The target is pyridoxamine 5'-phosphate oxidase from Pontimonas, possibly just one domain of it.

Target sequence: MDTSSDSPVTELTTEECWQLLASHEVGRLATTAGGVLDIFPITYVVDNESLVFRTGPGTKLVELTINENVAFEIDHYDDREGYSVVLHGHAQQLDTMSEVDQAKTLGIPDLFPTERPRVVRINPTHITGRRFRRS

Starting nanobody, numbered sequentially along the chain: QVQLVESGGGLVQAGGSLRLSCAASGYTDSLSAMGWFRQAPGKEREGVAAMYLLSGITLYADSVKGRFTISRDKGKNTVYLQMDSLKPEDTATYYCAAREGGYGEIRKVHWGQGTQVTVSS

Predicted starting complex, target first:
Amino acid sequence: MDTSSDSPVTELTTEECWQLLASHEVGRLATTAGGVLDIFPITYVVDNESLVFRTGPGTKLVELTINENVAFEIDHYDDREGYSVVLHGHAQQLDTMSEVDQAKTLGIPDLFPTERPRVVRINPTHITGRRFRRS
Amino acid sequence: QVQLVESGGGLVQAGGSLRLSCAASGYTDSLSAMGWFRQAPGKEREGVAAMYLLSGITLYADSVKGRFTISRDKGKNTVYLQMDSLKPEDTATYYCAAREGGYGEIRKVHWGQGTQVTVSS
Repeated sequence: MDTSSDSPVTELTTEECWQLLASHEVGRLATTAGGVLDIFPITYVVDNESLVFRTGPGTKLVELTINENVAFEIDHYDDREGYSVVLHGHAQQLDTMSEVDQAKTLGIPDLFPTERPRVVRINPTHITGRRFRRS
Repeated sequence: QVQLVESGGGLVQAGGSLRLSCAASGYTDSLSAMGWFRQAPGKEREGVAAMYLLSGITLYADSVKGRFTISRDKGKNTVYLQMDSLKPEDTATYYCAAREGGYGEIRKVHWGQGTQVTVSS
């Protein structure tokens, strides 16, 4: 389905979803482990059709190690348009020295600082997006 | 299928030690990580320790770091949680969890039934 200026809501292409993800620096990460559902903001960068972010060591990283399945979301709304992108994927801690060193060059924003951060990559399995225009 | 059986829980005085075991059986070649969670009455379940089975990398919650050690018996697909310097706040039901690796979009997680640890003053 292509996008049309006559439609109130259109589906975004995969390429458009990645362009919008790359234009944001904060999104919402949803996680679950042992029946506990949580959502929290992260700062991230897009790297080669994946997301990379920092998180603190401790309980949340232990939980992500066991349940890698995550969802991630960004959205925008202004007087001209709104859009959202939802991504599902697997969270993976970068744990080799080469991976960690390369992640340092990505420039992940430090808007939510944490002590002794670890670097996590979200490898996508599914991505969808929607856009609407205001008249 | 993968089955996980915990053992080693019990009652212990503060400052004491316990060693939990989690034996995995079934199609265990597909497992890529194992770990321990706990849930105290009235609280949410929380992660305690995890291990990547191939690399051996371990992770710990801050509240147990330096006191608890996760390890494994490679030949028997058993992971252990050595719990030293136990405190009353460590009282909880402890659950073993194991995550599959491999192909597919969904990575299955298996849970044990739990074993009770009670730390008295």

All the structures and binding outcomes here are computed predictions, not measurements.

R107H makes a poorer predicted binder. In the starting design, CDR3's Arg107 forms a salt bridge with target Glu68, hydrogen-bonds to target His90 and packs against it, and bonds to target Asn69 through its backbone. Histidine is shorter and mostly neutral, so losing reach and charge is a plausible cost, but the variant has no reliable docked arrangement to check. The starting design remains the baseline.

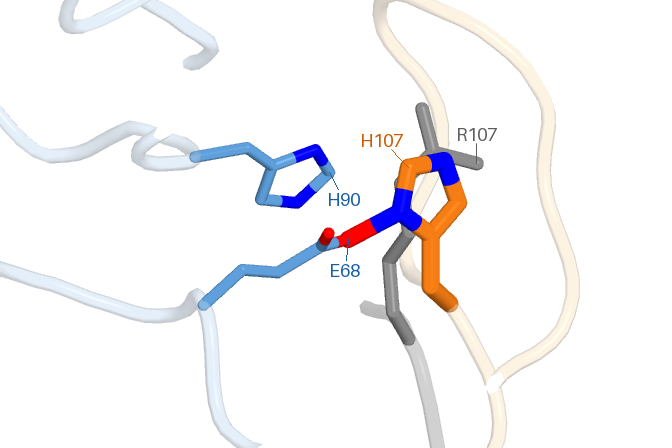
R107H beside target Glu68 and His90, with the old side chain in gray, the new one in orange and target residues in blue. Only one of the repeated predictions is pictured each time, with dashes for its possible hydrogen bonds; the text follows the consensus of the predictions, so the two can differ.

With A50R/G104M, predicted affinity falls. Ala50 in CDR2 sits against target Thr65 and Ile66, while Gly104 in CDR3 only brushes target His90. Both substitutions add considerable bulk, and arginine may be hard to fit where a methyl group already meets the target. The variant cannot be placed with confidence and neither change is tested alone, so the blame stays unassigned. Both are dropped.

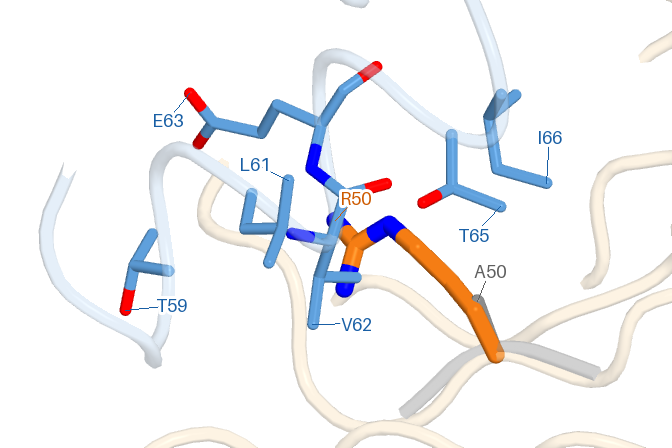
A50R overlaid on the baseline's pose, near target Val62, Glu63, Thr65 and Ile66.

L59P/R107H is predicted to stabilize the complex. In CDR2, Pro59 keeps the leucine's packing on target Leu61 and Thr65 and adds Val62, a nonpolar neighbor that suits its compact ring. His107 trades the salt bridge for a hydrogen bond to target Glu68, packs on Glu68 and His90, and keeps the backbone bond to Asn69. The backbone bond from binder Gly47 to target Glu63 is lost. Since R107H alone did worse, the proline appears to make the difference, either by itself or in combination. The pair becomes the baseline.

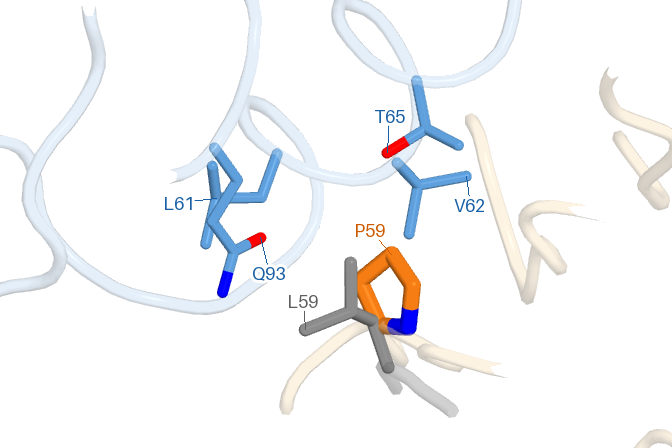
L59P among target Leu61, Val62, Thr65 and Gln93.

Y52Q strengthens the modelled interaction. Both tyrosine and glutamine at this CDR2 position pack on target Thr65, and binder Ile57 now also rests against target Gln93. A slimmer, flexible polar side chain may let the loop settle more comfortably than an aromatic ring does. Gln52 is carried forward.

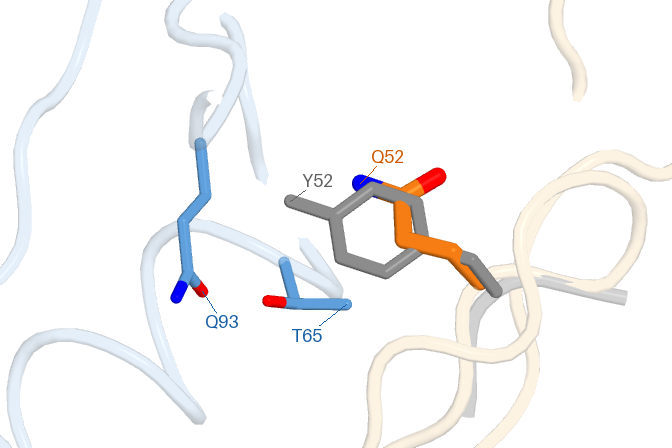
Y52Q next to target Thr65 and Gln93.

M34Y/A50G is predicted to destabilize the complex. In CDR1, methionine and tyrosine at position 34 both make only glancing contact around target Ile66. The clearer change is at binder position 50, where alanine packs on target Val62, Thr65 and Ile66 but glycine hardly reaches the surface. Binder Arg45 also leaves target Gly34, and binder Arg99 loses its bond to the Ile66 backbone, although new contacts appear elsewhere. I suspect the missing methyl group, but the tyrosine could contribute. Neither is kept.

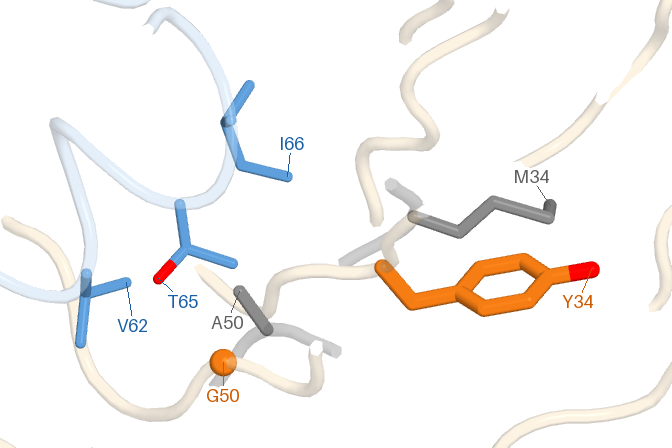
M34Y/A50G with target Val62, Thr65 and Ile66.

Predicted affinity drops with E105M. Glu105 in CDR3 hydrogen-bonds through its backbone to target His90, whereas methionine merely skims His90 and Glu68. The neighbors loosen too: binder Arg99 loses its packing on target Glu68 and its bond to the Ile66 backbone, and binder His107 stops packing on His90. Methionine has the same backbone groups, so this suggests that the loop shifts. Glu105 stays.

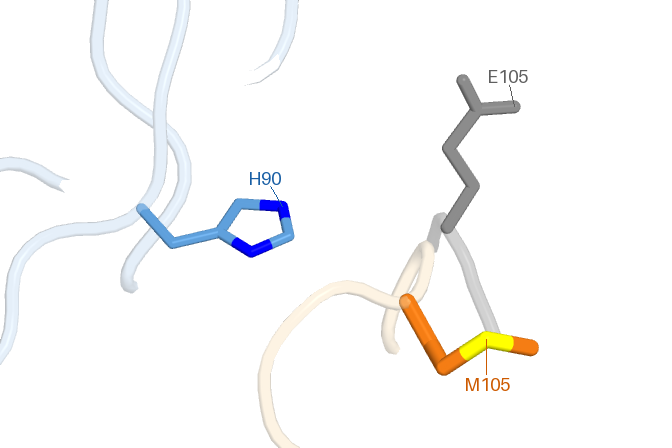
E105M near target His90, with the old binder overlaid on the new pose.

A50S/P59L is a much poorer predicted binder, with no dependable pose. In the baseline, binder Ala50 and Pro59 together cover target Leu61, Val62, Thr65 and Ile66. Serine would bring a hydroxyl into a largely nonpolar contact, while restoring leucine removes the proline that accompanied the earlier gain with His107. Either could matter, and the baseline is unchanged.

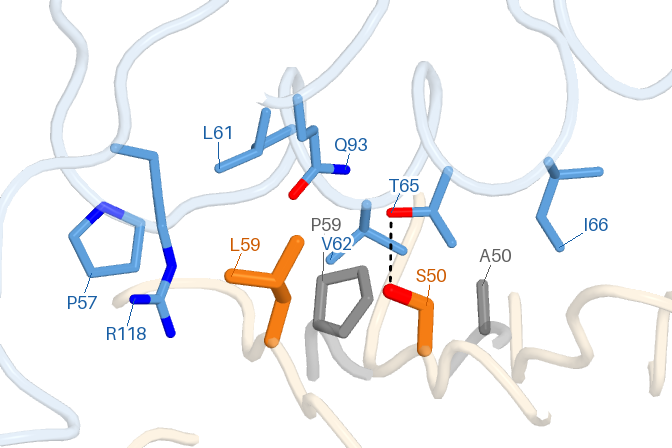
A50S/P59L around target Leu61, Val62, Thr65 and Ile66.

M51L/R99S is predicted to be tolerated, with no real gain or loss. Binder position 51 goes from grazing target Thr65 to having no consistent contact. In CDR3, Arg99 bonds to the backbone of target Thr65 and Ile66, packs on Ile66 and Glu68, and forms a salt bridge with Glu68. Serine retains only the bond to Ile66. The rest of the loop may compensate, as binder Gly104 and His107 gain hydrogen bonds to target His90 and binder Ile106 packs on target Asn69. The pair is not adopted.

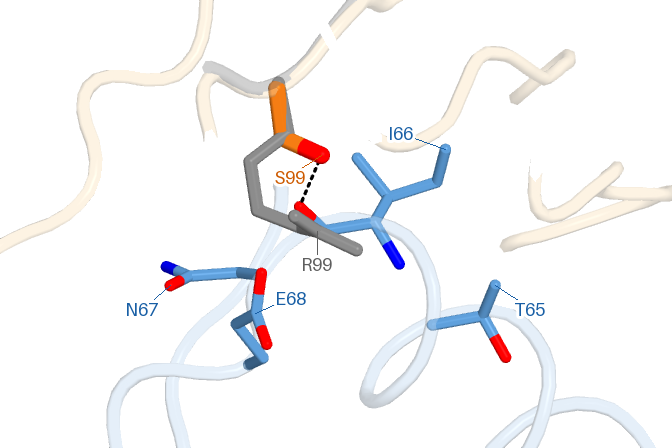
R99S alongside target Thr65, Ile66, Asn67 and Glu68.

M34S leaves predicted affinity about where it was. Serine, like methionine, makes only marginal contact with target Ile66, and binder Glu105 picks up some packing on target Thr125. Swapping a long nonpolar side chain for a small polar one to so little effect suggests that this position contributes little directly. The baseline keeps Met34.

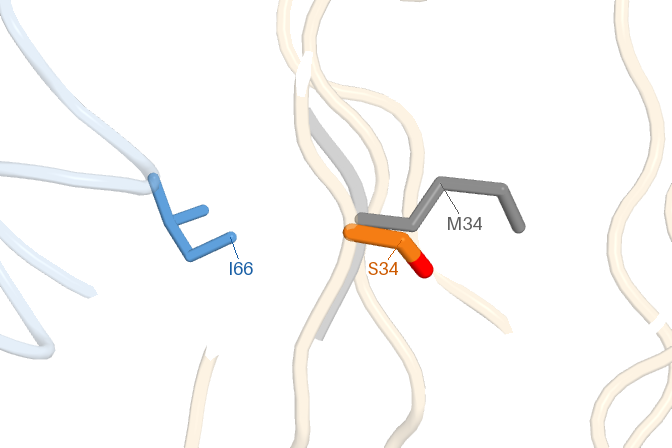
M34S near target Ile66.

P59L/K108E is predicted to be advantageous. Binder Leu59 packs on target Leu61 but gives up the proline's contact with Val62, and neither lysine nor glutamate at CDR3 position 108 touches the target consistently. Binder Ile57 leaves target Gln93, while binder Lys65 is no longer close to target Arg118. Separating those positive charges may help, but the contacts do not clearly explain the gain or say which substitution earns it. Both enter the baseline, showing that His107 can do well without Pro59.

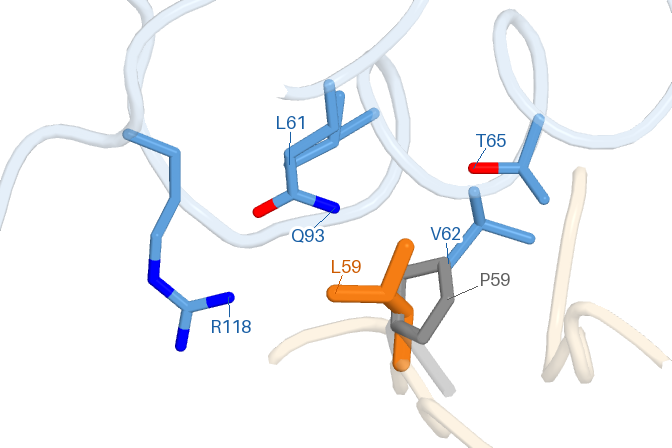
P59L with target Leu61, Val62, Thr65, Gln93 and Arg118.

Q52Y makes the modelled interaction much weaker. Binder Gln52 now lies only lightly against target Thr65, Gln93 and Asp95, whereas the restored tyrosine packs on Thr65 and Gln93. More contact is therefore no guarantee of a better design. The ring may crowd this polar patch, which would agree with the earlier gain from removing it. Gln52 is retained.

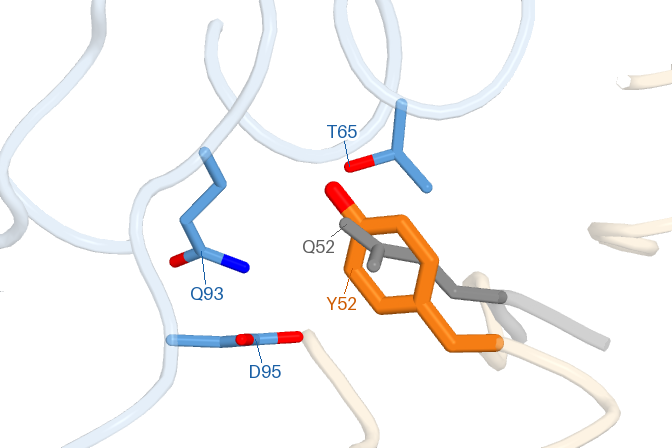
Q52Y facing target Thr65, Gln93 and Asp95.

R99Q is predicted to be severely damaging, and the variant finds no convincing pose. Binder Arg99 bonds to the backbone of target Thr65, packs on Ile66 and Glu68, and pairs with Glu68's negative charge. Glutamine cannot form that salt bridge, but neither could the serine tolerated earlier alongside M51L, so charge alone is an incomplete explanation. Serine may allow a rearrangement that glutamine does not, or this baseline may depend more on the arginine, which stays.

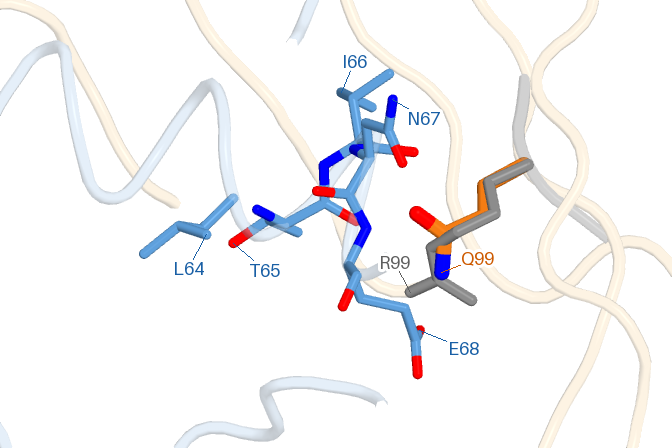
R99Q overlaid on the baseline's pose, by target Thr65, Ile66, Asn67 and Glu68.

With L59F, predicted affinity falls sharply. Binder Leu59 packs only on target Leu61, while phenylalanine also reaches Thr65, Gln93 and Arg118. At the same time, backbone bonds disappear between binder Gly47 and target Glu63, and between binder Glu105 and target His90. The large ring may lever the nanobody out of position in a way that leucine and proline do not. It is discarded.

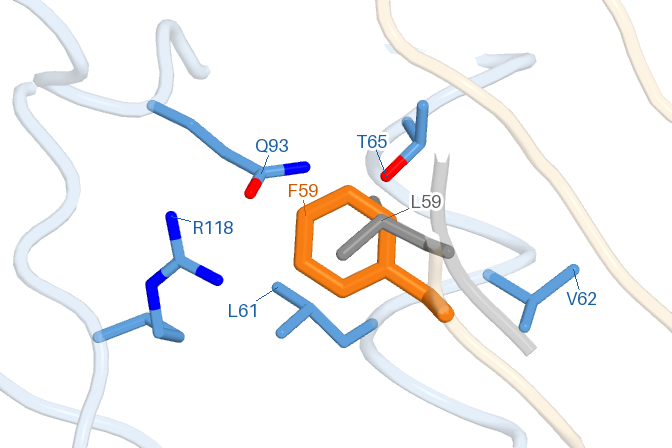
L59F among target Leu61, Val62, Thr65, Gln93 and Arg118.

G35L is predicted to destabilize the complex greatly. Gly35 in CDR1 lies at the edge of contact with target Ile66, and with leucine there the nanobody no longer docks reliably. Although leucine would suit Ile66 chemically, there may be no room for it between the two proteins. The glycine is kept.

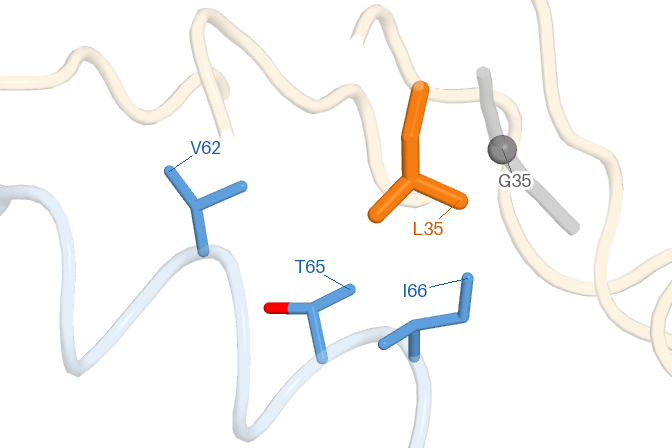
G35L near target Val62, Thr65 and Ile66.

H107S weakens the modelled interaction. Binder His107 hydrogen-bonds to target Glu68, packs on His90 and makes a backbone bond to Asn69, but serine scarcely reaches Glu68 or Asn69. Binder Tyr103 gains a backbone bond to target Glu68, while those from binder Gly47 and Glu105 are lost. Serine is probably too short to span Glu68 and His90 as histidine and arginine both can. His107 remains.

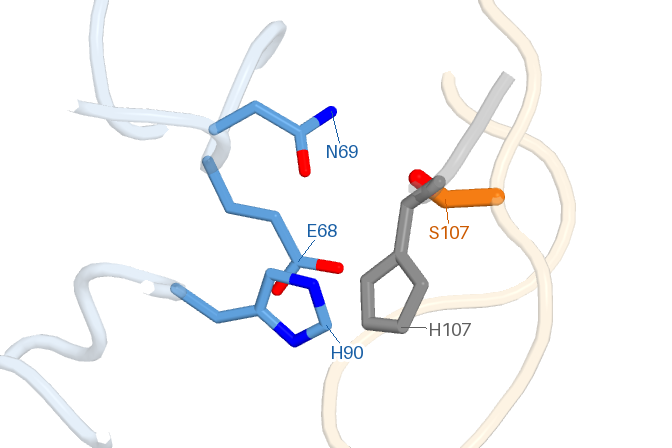
H107S with target Glu68, Asn69 and His90.

G35R gives a far poorer predicted binder, again without a trustworthy pose. It puts a long, charged side chain where the binder's glycine just approaches target Ile66. Since leucine and arginine differ so much chemically yet fare alike, bulk is the likely problem, whether at the interface or within the nanobody's own fold. Gly35 stays in the baseline.

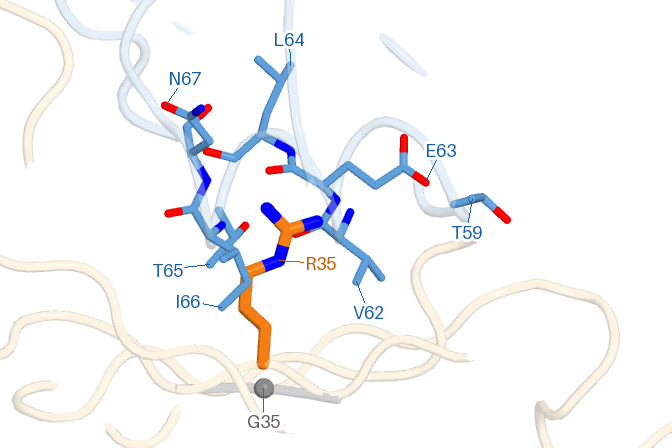
G35R overlaid on the baseline's pose, near target Val62, Glu63, Thr65 and Ile66.

Predicted affinity rises with I106S. In CDR3, Ile106 packs on target Asn69, whereas serine makes no lasting contact. Binder His107 gains a hydrogen bond to target His90, and binder Glu105 loses its backbone bond to the same residue, so that bond is evidently dispensable. Removing a bulky hydrophobic group from a polar neighbor may free the loop to position His107 better. Ser106 is carried forward.

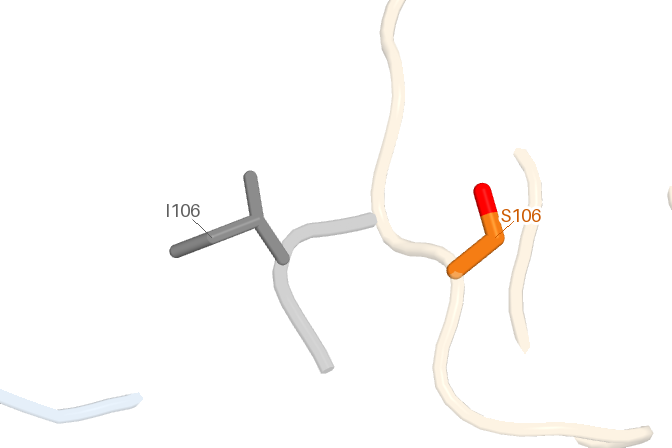
I106S with the old binder overlaid on the new pose and no target residue close enough to draw.

That variant is the best overall, differing from the start by Y52Q/I106S/R107H/K108E. It is a far better predicted binder than the starting design, though its modelled interface is only moderately confident.

Final sequence: QVQLVESGGGLVQAGGSLRLSCAASGYTDSLSAMGWFRQAPGKEREGVAAMQLLSGITLYADSVKGRFTISRDKGKNTVYLQMDSLKPEDTATYYCAAREGGYGESHEVHWGQGTQVTVSS

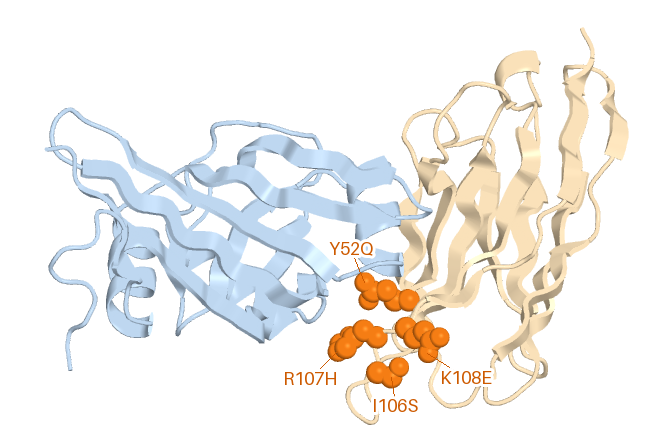
The whole final complex, with the target in pale blue, the binder in pale orange and side chains that differ from the start as orange spheres.

The predictions favor a binder that fits closely over the target's stretch from Leu61 to Glu68 and reaches across to His90. On the nonpolar side, they favor a small alanine at binder position 50 against target Val62, Thr65 and Ile66, with leucine or proline at 59 against target Leu61. Binder Phe37 and Val109 also pack on Ile66, while framework residues Glu44, Arg45 and Trp111 cover target Val36 and Gly34, although none of these was varied.

On the polar side, the favored arrangement has binder Arg99 engaging target Glu68 and the Thr65 backbone, and binder His107 hydrogen-bonding to target Glu68 and His90. The histidine's value depends on its context, since it did worse than arginine in the starting design. Glutamine is preferred at binder position 52, glutamate at 105 and a small polar residue at 106, while Glu108 belongs to an improved pair without a demonstrated role of its own.

The predictions argue against bulk at binder position 35, tyrosine at 52, phenylalanine at 59, glutamine at 99, methionine at 105 and serine at 107. Replacing Ala50 also looks risky, although it was only ever changed together with another residue.